# Antibody Fv mutants against a Nocardiaceae ANTAR domain-containing protein

Target, ANTAR domain-containing protein: MMNAAIQVQNARALDNAVQLTEQLEKALGSRAAIDQAIGILISRTGCSDAEGYDTLRSIGRTEQKRTAVVAQAMVAESRNAARPRHRHTWIG

Starting Fv, heavy chain (HC) and light chain (LC), each numbered sequentially: VH: EVQLVQSGAEVKKPGSSVKVSCKASGYTFTDYAIHWVRQAPGQGLEWIGEIYTRTGGANYNQKFKDRATLTVDKSTSTAYMELSSLRSEDTAVYYCARGLDPYDEYSFLGIWGQGTLVTVSS VL: DIQMTQSPSSVSASVGDRVTITCKASQGIDNGLAWYQQKPGKSPKLLIYAGNILASGVPSRFSDSGSGTDFTLTISSLQPEDFATYFCQQDFGGGITFGGGTKVEIK

Folding the sequences together gives this model.
């Protein structure tokens, strides 16, 4: 009786801890994407860190997307642009 | 201590404008956006918009886009919310608020001003 | 716009009761949910954010559960100091919206 009740409480505490850890990992991943995208904006435009963040958040407000989703897309675009590939040039 | 201290209560006539101030202290003002939220008597909370304190860029709730103007003065660490063409239904307590972290993807408003009552009556 | 439908609008309960408050978002909001407590004449106070993180100083009798569109704030054993109005809030990207509020009255 006592041992079974303790085991149930321990299982619930572990499940709660696992769920909290997953939430924290998601939050850290979102922060990393935002930081990476700010770095891309700094490199491309010479803006400050805060101006980079403001740009990402403003895009999110306009497109109704989370700031992290905007950042993730920018990071993905930057990785693709860095790869060697055949480039089409226009004839002007 | 992080604080947001707002200007005092105002009584206004319909058709006029009001400008509420929000002075920040205890942190680097330009690191965080300032949000504005209002609450009519006995009612819920309504987001007006946010302003990026470094650039002065703002985003608005579409309901207020034509009447609200958010500005900042970086030299005094003060944010302002101006609401024009006031109506009786604009009677509310107006709050400024700040998020917990400058670079979070969500604005969870952990720091609030004390509120400014704006009463609009003829 | 993401609509936040909060229920009930009020509840009357005794000290020690379990109280539940629900919010339903008009679309999925991931972890972009927060709960606030507001006492009469005071500014709102952040209770829970990012789905289940308690703000500093908030007692463990407050918890949040839910996913997708349906979220529940639970007060496991109501205390006299829990008399207040509670609001949910989303910030999924396009702008902040709040639930209509739930007034918790202590008998």
């Amino acid at each position: 009786m006592m041992n079974a009740a303790i085991q149930v409480q321990n299982a619930r505490a572990l499940d709660n801890a696992v769920q909290l850890t997953e939430q924290l990992e998601k939050a850290l991943g979102s922060r990393a994407a935002i930081d990476q995208a700010i770095g891309i904006l700094i490199s491309r435009t010479g803006c400050s860190d805060a101006e980079g963040y403001d740009t990402l958040r403003s895009i999110g407000r306009t497109e109704q997307k989370r700031t992290a989703v905007v950042a993730q897309a920018m990071v993905a675009e930057s990785r693709n642009a860095a790869r060697p590939r055949h480039r089409h040039t226009w004839i002007g | 201590e992080v604080q947001l201290v707002q200007s005092g209560a105002e009584v206004k006539k319909p058709g006029s404008s009001v400008k509420v101030s929000c002075k920040a202290s205890g942190y680097t003002f330009t690191d965080y956006a300032i949000h504005w939220v209002r609450q009519a008597p006995g009612q819920g909370l309504e987001w007006i918009g946010e302003i990026y304190t470094r650039t002065g860029g703002a985003n608005y709730n579409q309901k207020f886009k034509d009447r609200a103007t958010l500005t900042v003065d970086k030299s005094t660490s003060t944010a302002y919310m101006e609401l024009s063409s006031l109506r009786s239904e604009d009677t509310a307590v107006y709050y400024c608020a700040r998020g917990l972290d400058p670079y979070d993807e969500y604005s969870f408003l952990g720091i609030w001003g004390q509120g400014t009552l704006v009463t609009v009556s003829s | 716009d993401i609509q936040m439908t909060q229920s009930p609008s009020s509840v009357s309960a005794s000290v020690g009761d379990r109280v539940t408050i629900t919010c339903k978002a008009s679309q999925g909001i991931d972890n972009g949910l927060a709960w606030y407590q507001q006492k009469p004449g005071k500014s709102p106070k952040l209770l829970i954010y990012a789905g289940n993180i308690l703000a500093s100083g908030v007692p463990s009798r407050f918890s949040d559960s839910g996913s997708g569109t349906d979220f529940t704030l639970t007060i496991s054993s109501l205390q006299p100091e829990d008399f207040a109005t509670y609001f949910c809030q989303q910030d999924f990207g396009g702008g902040i919206t709040f639930g209509g509020g739930t007034k918790v009255e202590i008998k």

All structures and binding outcomes were computed, and none was measured.

## The heavy-chain loops and LC position 93

Under HC p.Glu50Val and HC p.Tyr103Ala, predicted affinity fell far below that of the starting design. HC Glu50 had formed salt bridges with target Arg57 and Arg61, while HC Tyr103 had rested against target Tyr53. The mutant could not be placed reliably, so lost charge pairing and aromatic packing were only plausible causes.

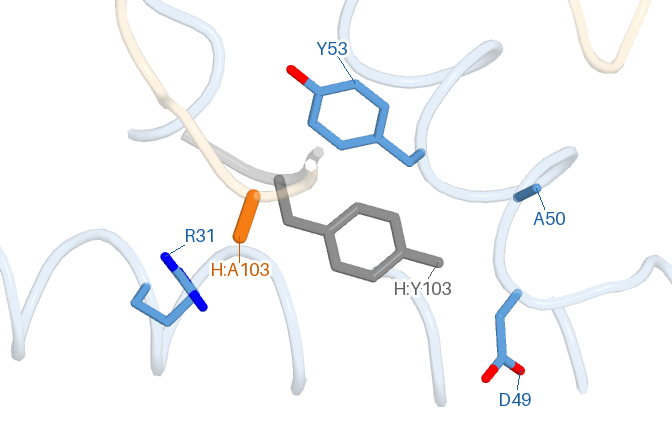
HC p.Tyr103Ala overlaid on the earlier pose, with the old side chain gray, the new one orange, and target Arg31, Asp49, Ala50 and Tyr53 blue. Only one of the repeated predictions is pictured each time, with dashes for its possible hydrogen bonds; only those that persist from model to model count as bonds in the text.

Predicted binding after HC p.Glu105Ala was reduced. This CDR-H3 glutamate had paired with target Arg66 and hydrogen-bonded to target Ser30 and the Ala68 backbone. Alanine only grazed target Thr67 and Ala68, and LC Asp91 lost its bridge to target Arg57. The carboxylate probably anchored the loop.

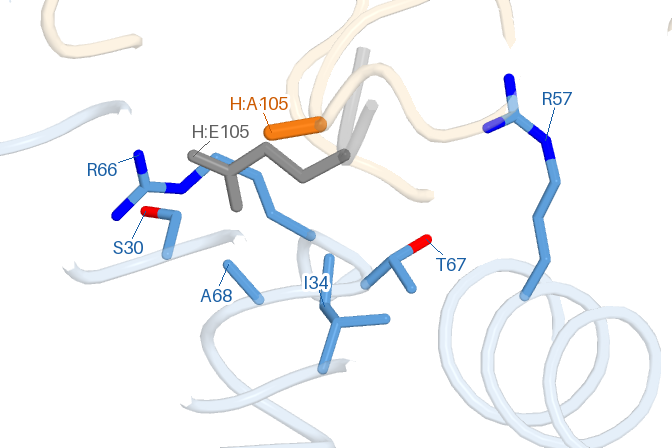
HC p.Glu105Ala beside target Ser30, Arg57, Arg66, Thr67 and Ala68.

For HC p.Tyr106His with LC p.Gly93Ser, the prediction was weaker binding than the best design so far. Histidine lost the tyrosine's hydrogen bond and packing with target Arg66. In CDR-L3, serine lay against target Lys65 and lacked glycine's backbone bond to target Arg61. Either loss could have outweighed the contacts gained elsewhere.

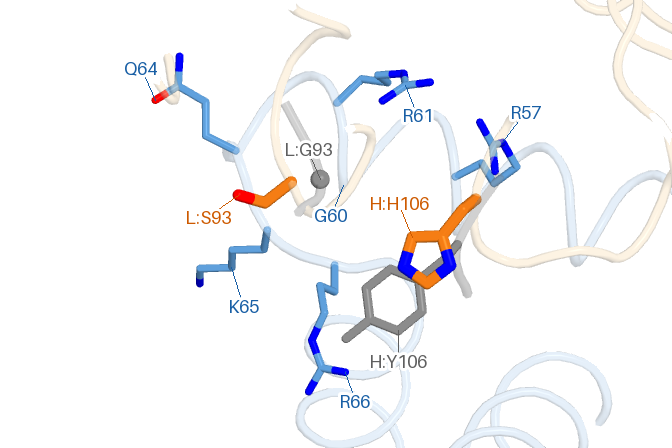
LC p.Gly93Ser and HC p.Tyr106His among target Arg57, Arg61, Lys65 and Arg66.

Grafting HC p.Glu105Asp and LC p.Gly93Ser onto the starting design loosened its modelled grip. Aspartate kept the salt bridge to target Arg66 and exchanged a hydrogen bond to target Ser30 for one to the Thr67 backbone. Serine again lacked the bond to target Arg61, a possible cause that this pair could not isolate.

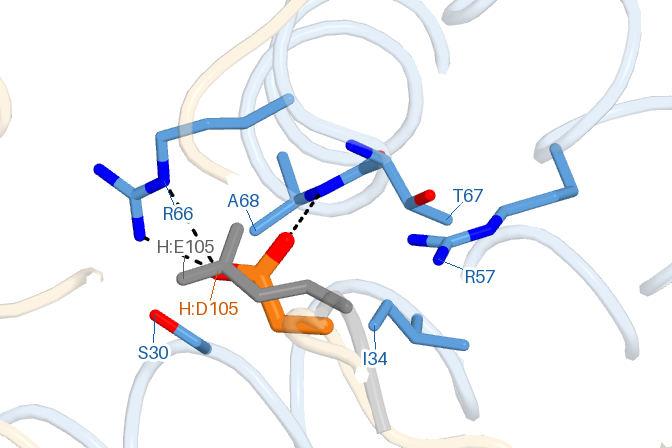
HC p.Glu105Asp beside target Ser30, Arg66, Thr67 and Ala68.

Under HC p.Pro102Thr, predicted affinity hardly moved. The CDR-H3 proline had only brushed target Tyr53, and threonine made no lasting contact, suggesting that neither side chain contributed much. The swap was not kept.

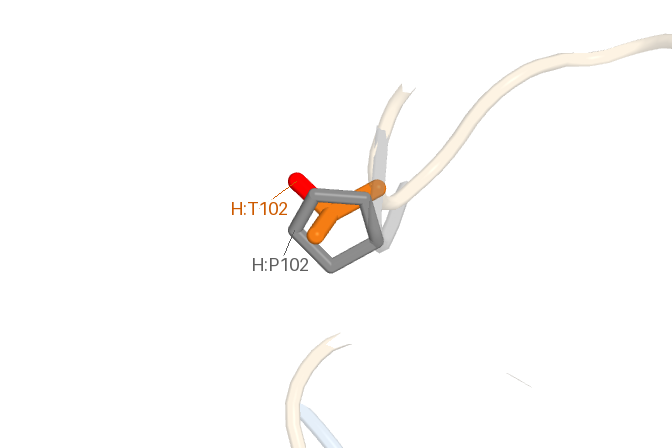
HC p.Pro102Thr, with no target residue near enough to be drawn.

## CDR-H1, CDR-H2 and CDR-L1

Predicted binding after HC p.Glu50Lys and HC p.Tyr52Leu was greatly reduced. HC Tyr52 had lain against target Asp54 and Arg57 and bonded to the Ser58 backbone. No reliable pose emerged, but replacing an acid with lysine beside target Arg57 and Arg61 would be expected to turn attraction into repulsion.

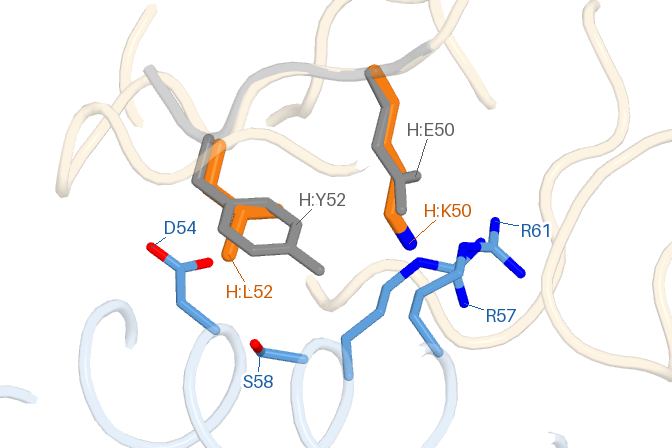
HC p.Tyr52Leu and HC p.Glu50Lys overlaid on the earlier pose, with target Asp54, Arg57, Ser58 and Arg61.

For LC p.Asp30Pro, the prediction was weakened binding. The CDR-L1 aspartate had formed a salt bridge with target Arg66, whereas proline found no stable partner. That charge pair appeared to matter even though HC Glu105 engaged the same arginine.

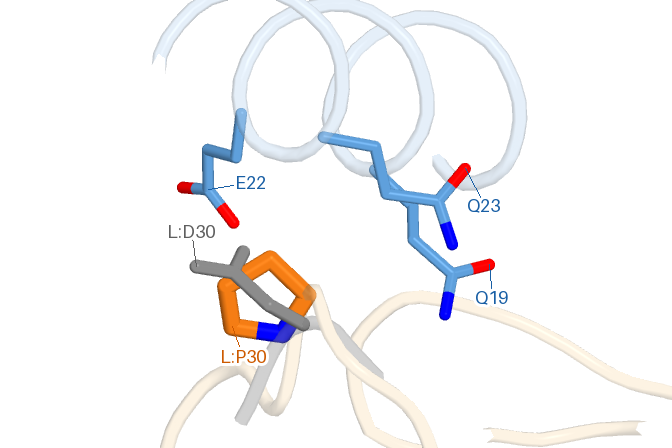
LC p.Asp30Pro near target Gln19, Glu22 and Gln23, with the old binder overlaid on the new pose.

Adding HC p.Glu50Lys and LC p.Asn31Tyr to the starting design greatly loosened its predicted grip. LC Asn31 had scarcely reached target Gln23, and the mutant's placement was too uncertain to read new contacts. As in the earlier severe losses, the acid facing target Arg57 and Arg61 was gone, making HC position 50 the likelier cause.

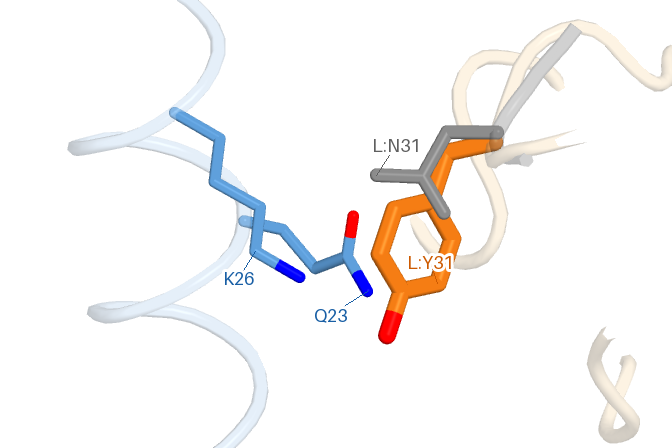
LC p.Asn31Tyr overlaid on the earlier pose, near target Gln23 and Lys26.

Under HC p.His35Gln and HC p.Tyr52Leu, predicted affinity moved upward. HC position 35, in CDR-H1, made only marginal contact with either side chain. Leucine kept the packing against target Asp54 and Arg57 but lost the bond to Ser58, while nearby HC Thr55 gained packing and a hydrogen bond with target Asp54. The smaller leucine may have let CDR-H2 settle closer, although neither swap was tested alone. This mutant became the best design so far.

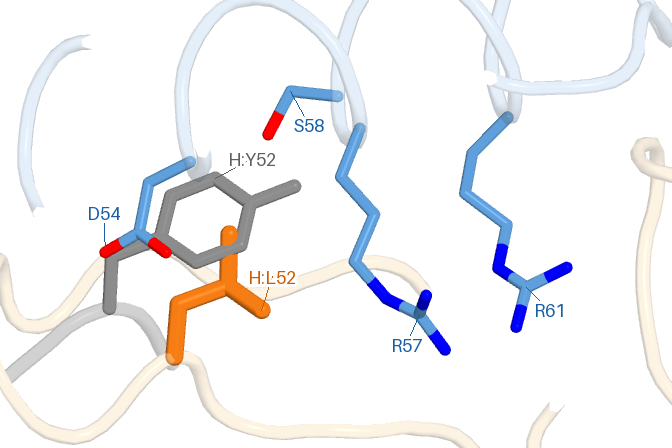
HC p.Tyr52Leu beside target Asp54, Arg57, Ser58 and Arg61.

## CDR-L3 and the target loop

Predicted binding after LC p.Gly93Ser alone was reduced relative to that new design. Serine leaned on target Gln64 and Lys65, and the backbone bond to target Arg61 disappeared. Glycine, having no side chain, probably adopted the bonding geometry more easily.

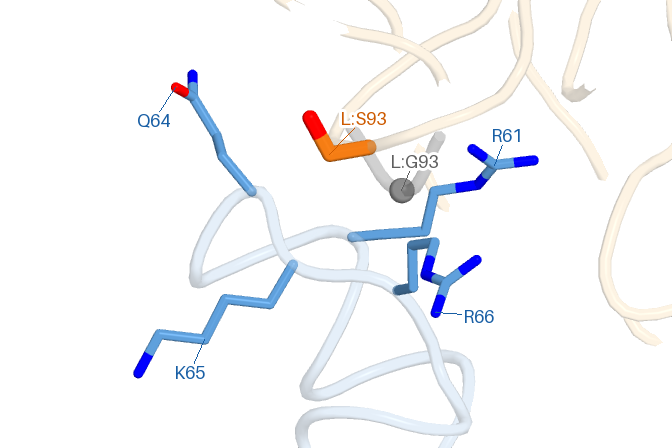
LC p.Gly93Ser beside target Arg61, Gln64, Lys65 and Arg66.

For LC p.Gly93Gln, the computed result was weaker binding. Glutamine merely skimmed target Gln64, Lys65 and Arg66 and also lost the Arg61 bond. A new salt bridge from LC Asp30 to target Lys26 apparently did not compensate.

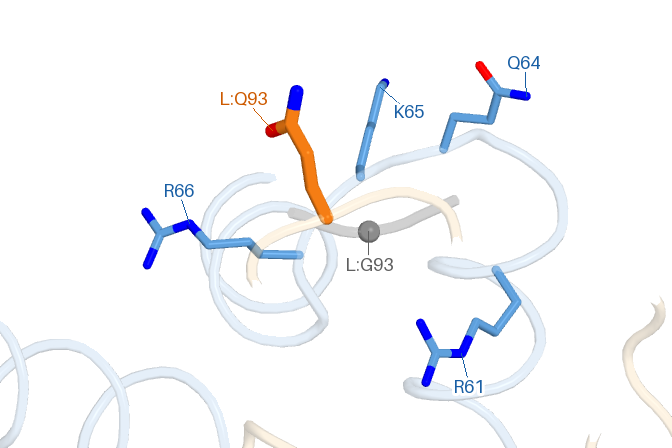
LC p.Gly93Gln beside target Arg61, Gln64, Lys65 and Arg66.

Grafting LC p.Phe92Tyr and LC p.Gly93Ser onto the best design so far loosened its modelled grip. Tyrosine preserved the packing against target Arg66 and bonded to it through the backbone, while serine bonded to the target Gln64 backbone. These additions seemingly could not replace the missing bond to target Arg61.

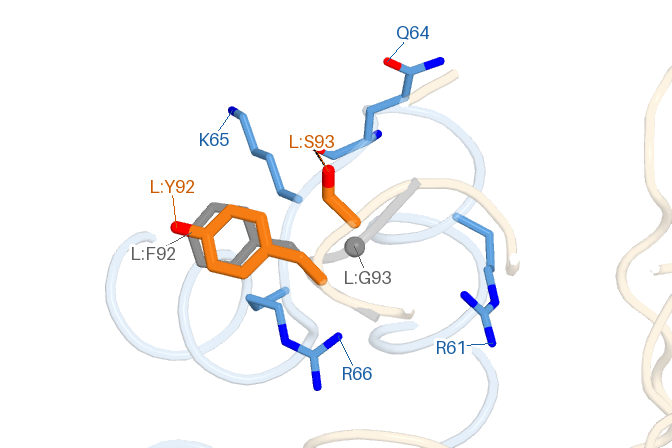
LC p.Gly93Ser and LC p.Phe92Tyr with target Arg61, Gln64, Lys65 and Arg66.

## CDR-H3 and its neighbouring loops

Under HC p.Gln35His and HC p.Glu105Asp, predicted affinity rose. The restored histidine remained marginal. Aspartate lost the bond to target Ser30 but kept the Arg66 bridge, adding packing with target Ala68, a bond to the Thr67 backbone and one from its own backbone to Arg57. The shorter acid plausibly fitted more snugly, though its effect was not isolated. Both swaps were carried forward.

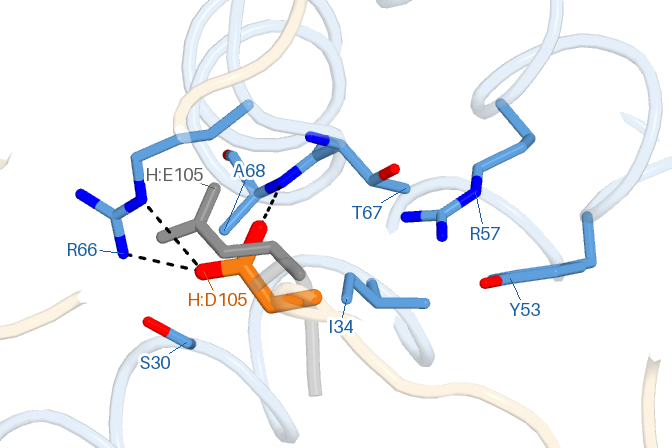
HC p.Glu105Asp among target Ser30, Arg57, Arg66, Thr67 and Ala68.

Predicted binding after LC p.Gly93Ala was reduced. Alanine contacted target Gln64 and Lys65 in place of the Arg61 bond, and HC Asp104 and Asp105 lost hydrogen bonds to target Tyr53 and Arg57, respectively. Here, even a methyl group seemed to disturb the neighbouring loop.

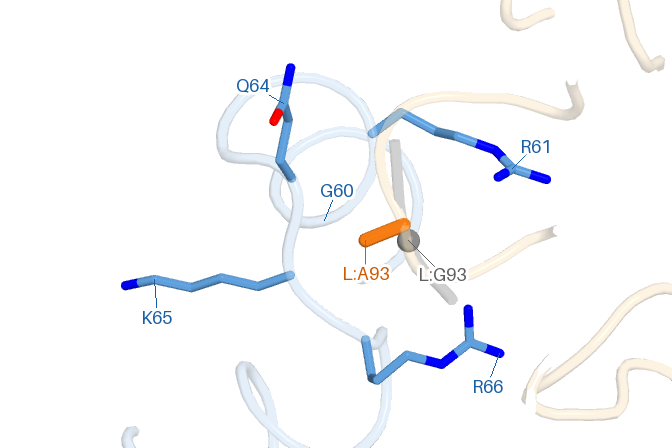
LC p.Gly93Ala beside target Gly60, Arg61, Gln64 and Lys65.

For HC p.Tyr103Gln with HC p.Asp105Gln, the prediction was weaker binding than the best design so far. HC Tyr103 had nestled against target Ile38, Asp49 and Tyr53, whereas glutamine made only glancing contacts. Neutral HC Gln105 kept bonds to target Arg57 and Ala68 but could not form the Arg66 salt bridge. Both losses may have contributed.

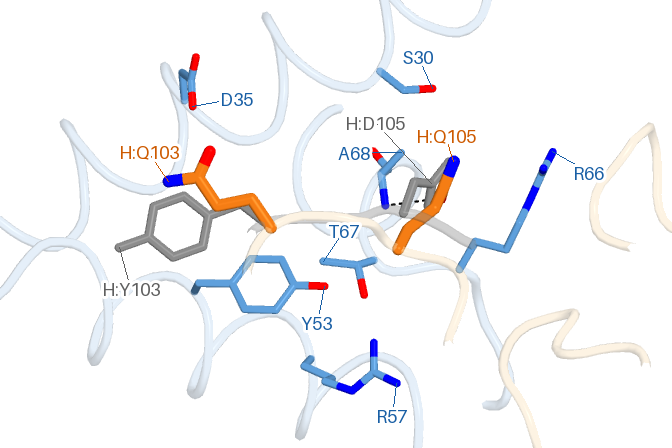
HC p.Asp105Gln and HC p.Tyr103Gln among target Asp35, Tyr53, Arg57, Arg66 and Ala68.

Introducing HC p.Tyr103Gly alone loosened the predicted grip. Only a faint contact with target Tyr53 remained of the ring's packing, and HC Tyr106 and LC Asp91 lost polar links to target Arg66 and Arg57, respectively. The ring probably both covered the target's helical surface and steadied CDR-H3.

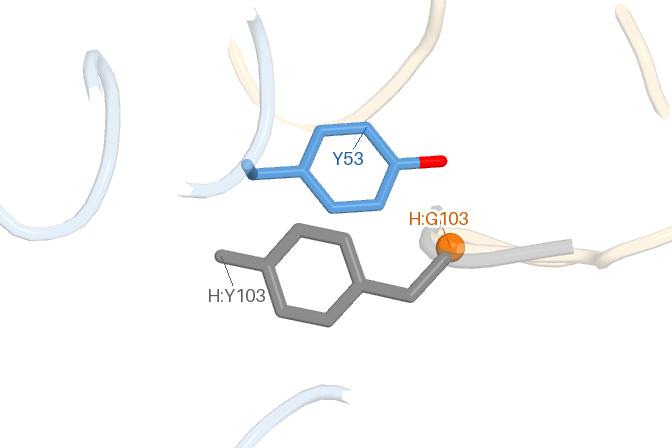
HC p.Tyr103Gly near target Tyr53, with the old binder overlaid on the new pose.

Under HC p.Arg54Ala, predicted affinity moved upward. The CDR-H2 arginine had rested on target Ala50 without forming a salt bridge. Alanine contacted both target Ala50 and Glu51, the backbones of HC Ala54 and Thr55 bonded to target Asp54, and HC Leu52 reached target Ser58. Removing bulk likely let the loop approach the helix, and the swap was kept.

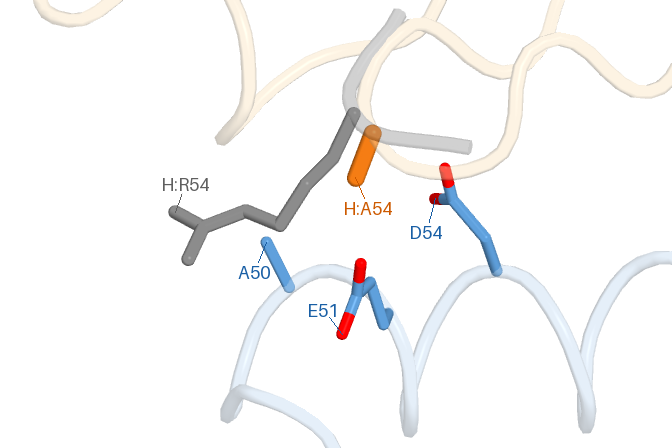
HC p.Arg54Ala near target Ala50, Glu51 and Asp54, with the old binder overlaid on the new pose.

Predicted binding after HC p.Asp104Lys and LC p.Gly93Ala was essentially unchanged. Lysine brought a like charge near target Arg31 but preserved the backbone bond to target Tyr53. This time alanine retained the bond to target Arg61, which may explain why it was tolerated. Neither swap was kept.

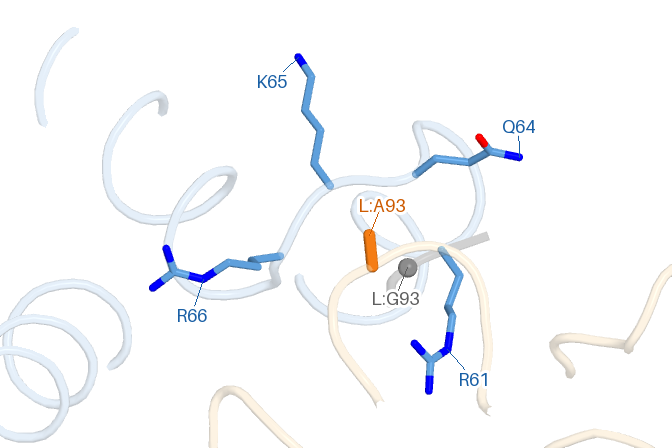
LC p.Gly93Ala beside target Arg61, Gln64, Lys65 and Arg66.

## The whole interface

The best design overall carried HC p.Tyr52Leu, p.Arg54Ala and p.Glu105Asp. It was predicted to bind far better than the start, with a confidently modelled interface.

Final Fv: VH: EVQLVQSGAEVKKPGSSVKVSCKASGYTFTDYAIHWVRQAPGQGLEWIGEILTATGGANYNQKFKDRATLTVDKSTSTAYMELSSLRSEDTAVYYCARGLDPYDDYSFLGIWGQGTLVTVSS VL: DIQMTQSPSSVSASVGDRVTITCKASQGIDNGLAWYQQKPGKSPKLLIYAGNILASGVPSRFSDSGSGTDFTLTISSLQPEDFATYFCQQDFGGGITFGGGTKVEIK

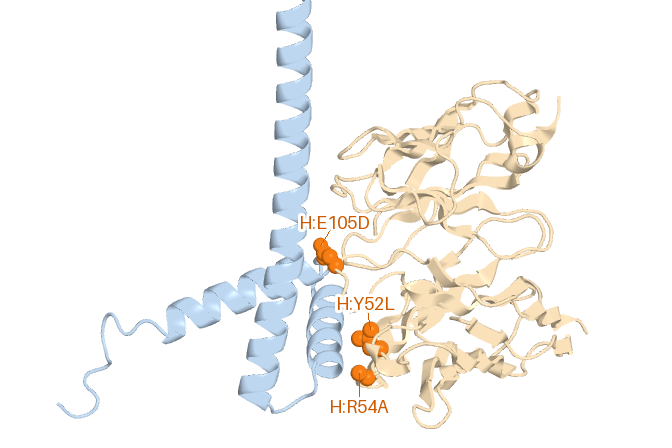
The final complex, with the target pale blue, the binder pale orange and side chains that differ from the start as orange spheres.

The predictions favored acids facing the target's arginines: HC Glu50 and LC Asp91 for target Arg57 and Arg61, and HC Asp105 and LC Asp30 for target Arg66. Aromatic rings complemented them, with HC Tyr103 against target Ile38 and Tyr53, and HC Tyr106 and LC Phe92 against target Arg66. The predictions also favored a compact CDR-H2, with HC Leu52 and Ala54 along the target helix, and glycine at LC position 93 for its backbone bond to target Arg61. The changes to avoid were removing or reversing the charges that paired with those arginines, stripping the ring from HC position 103, and adding an LC position 93 side chain that cost the backbone bond.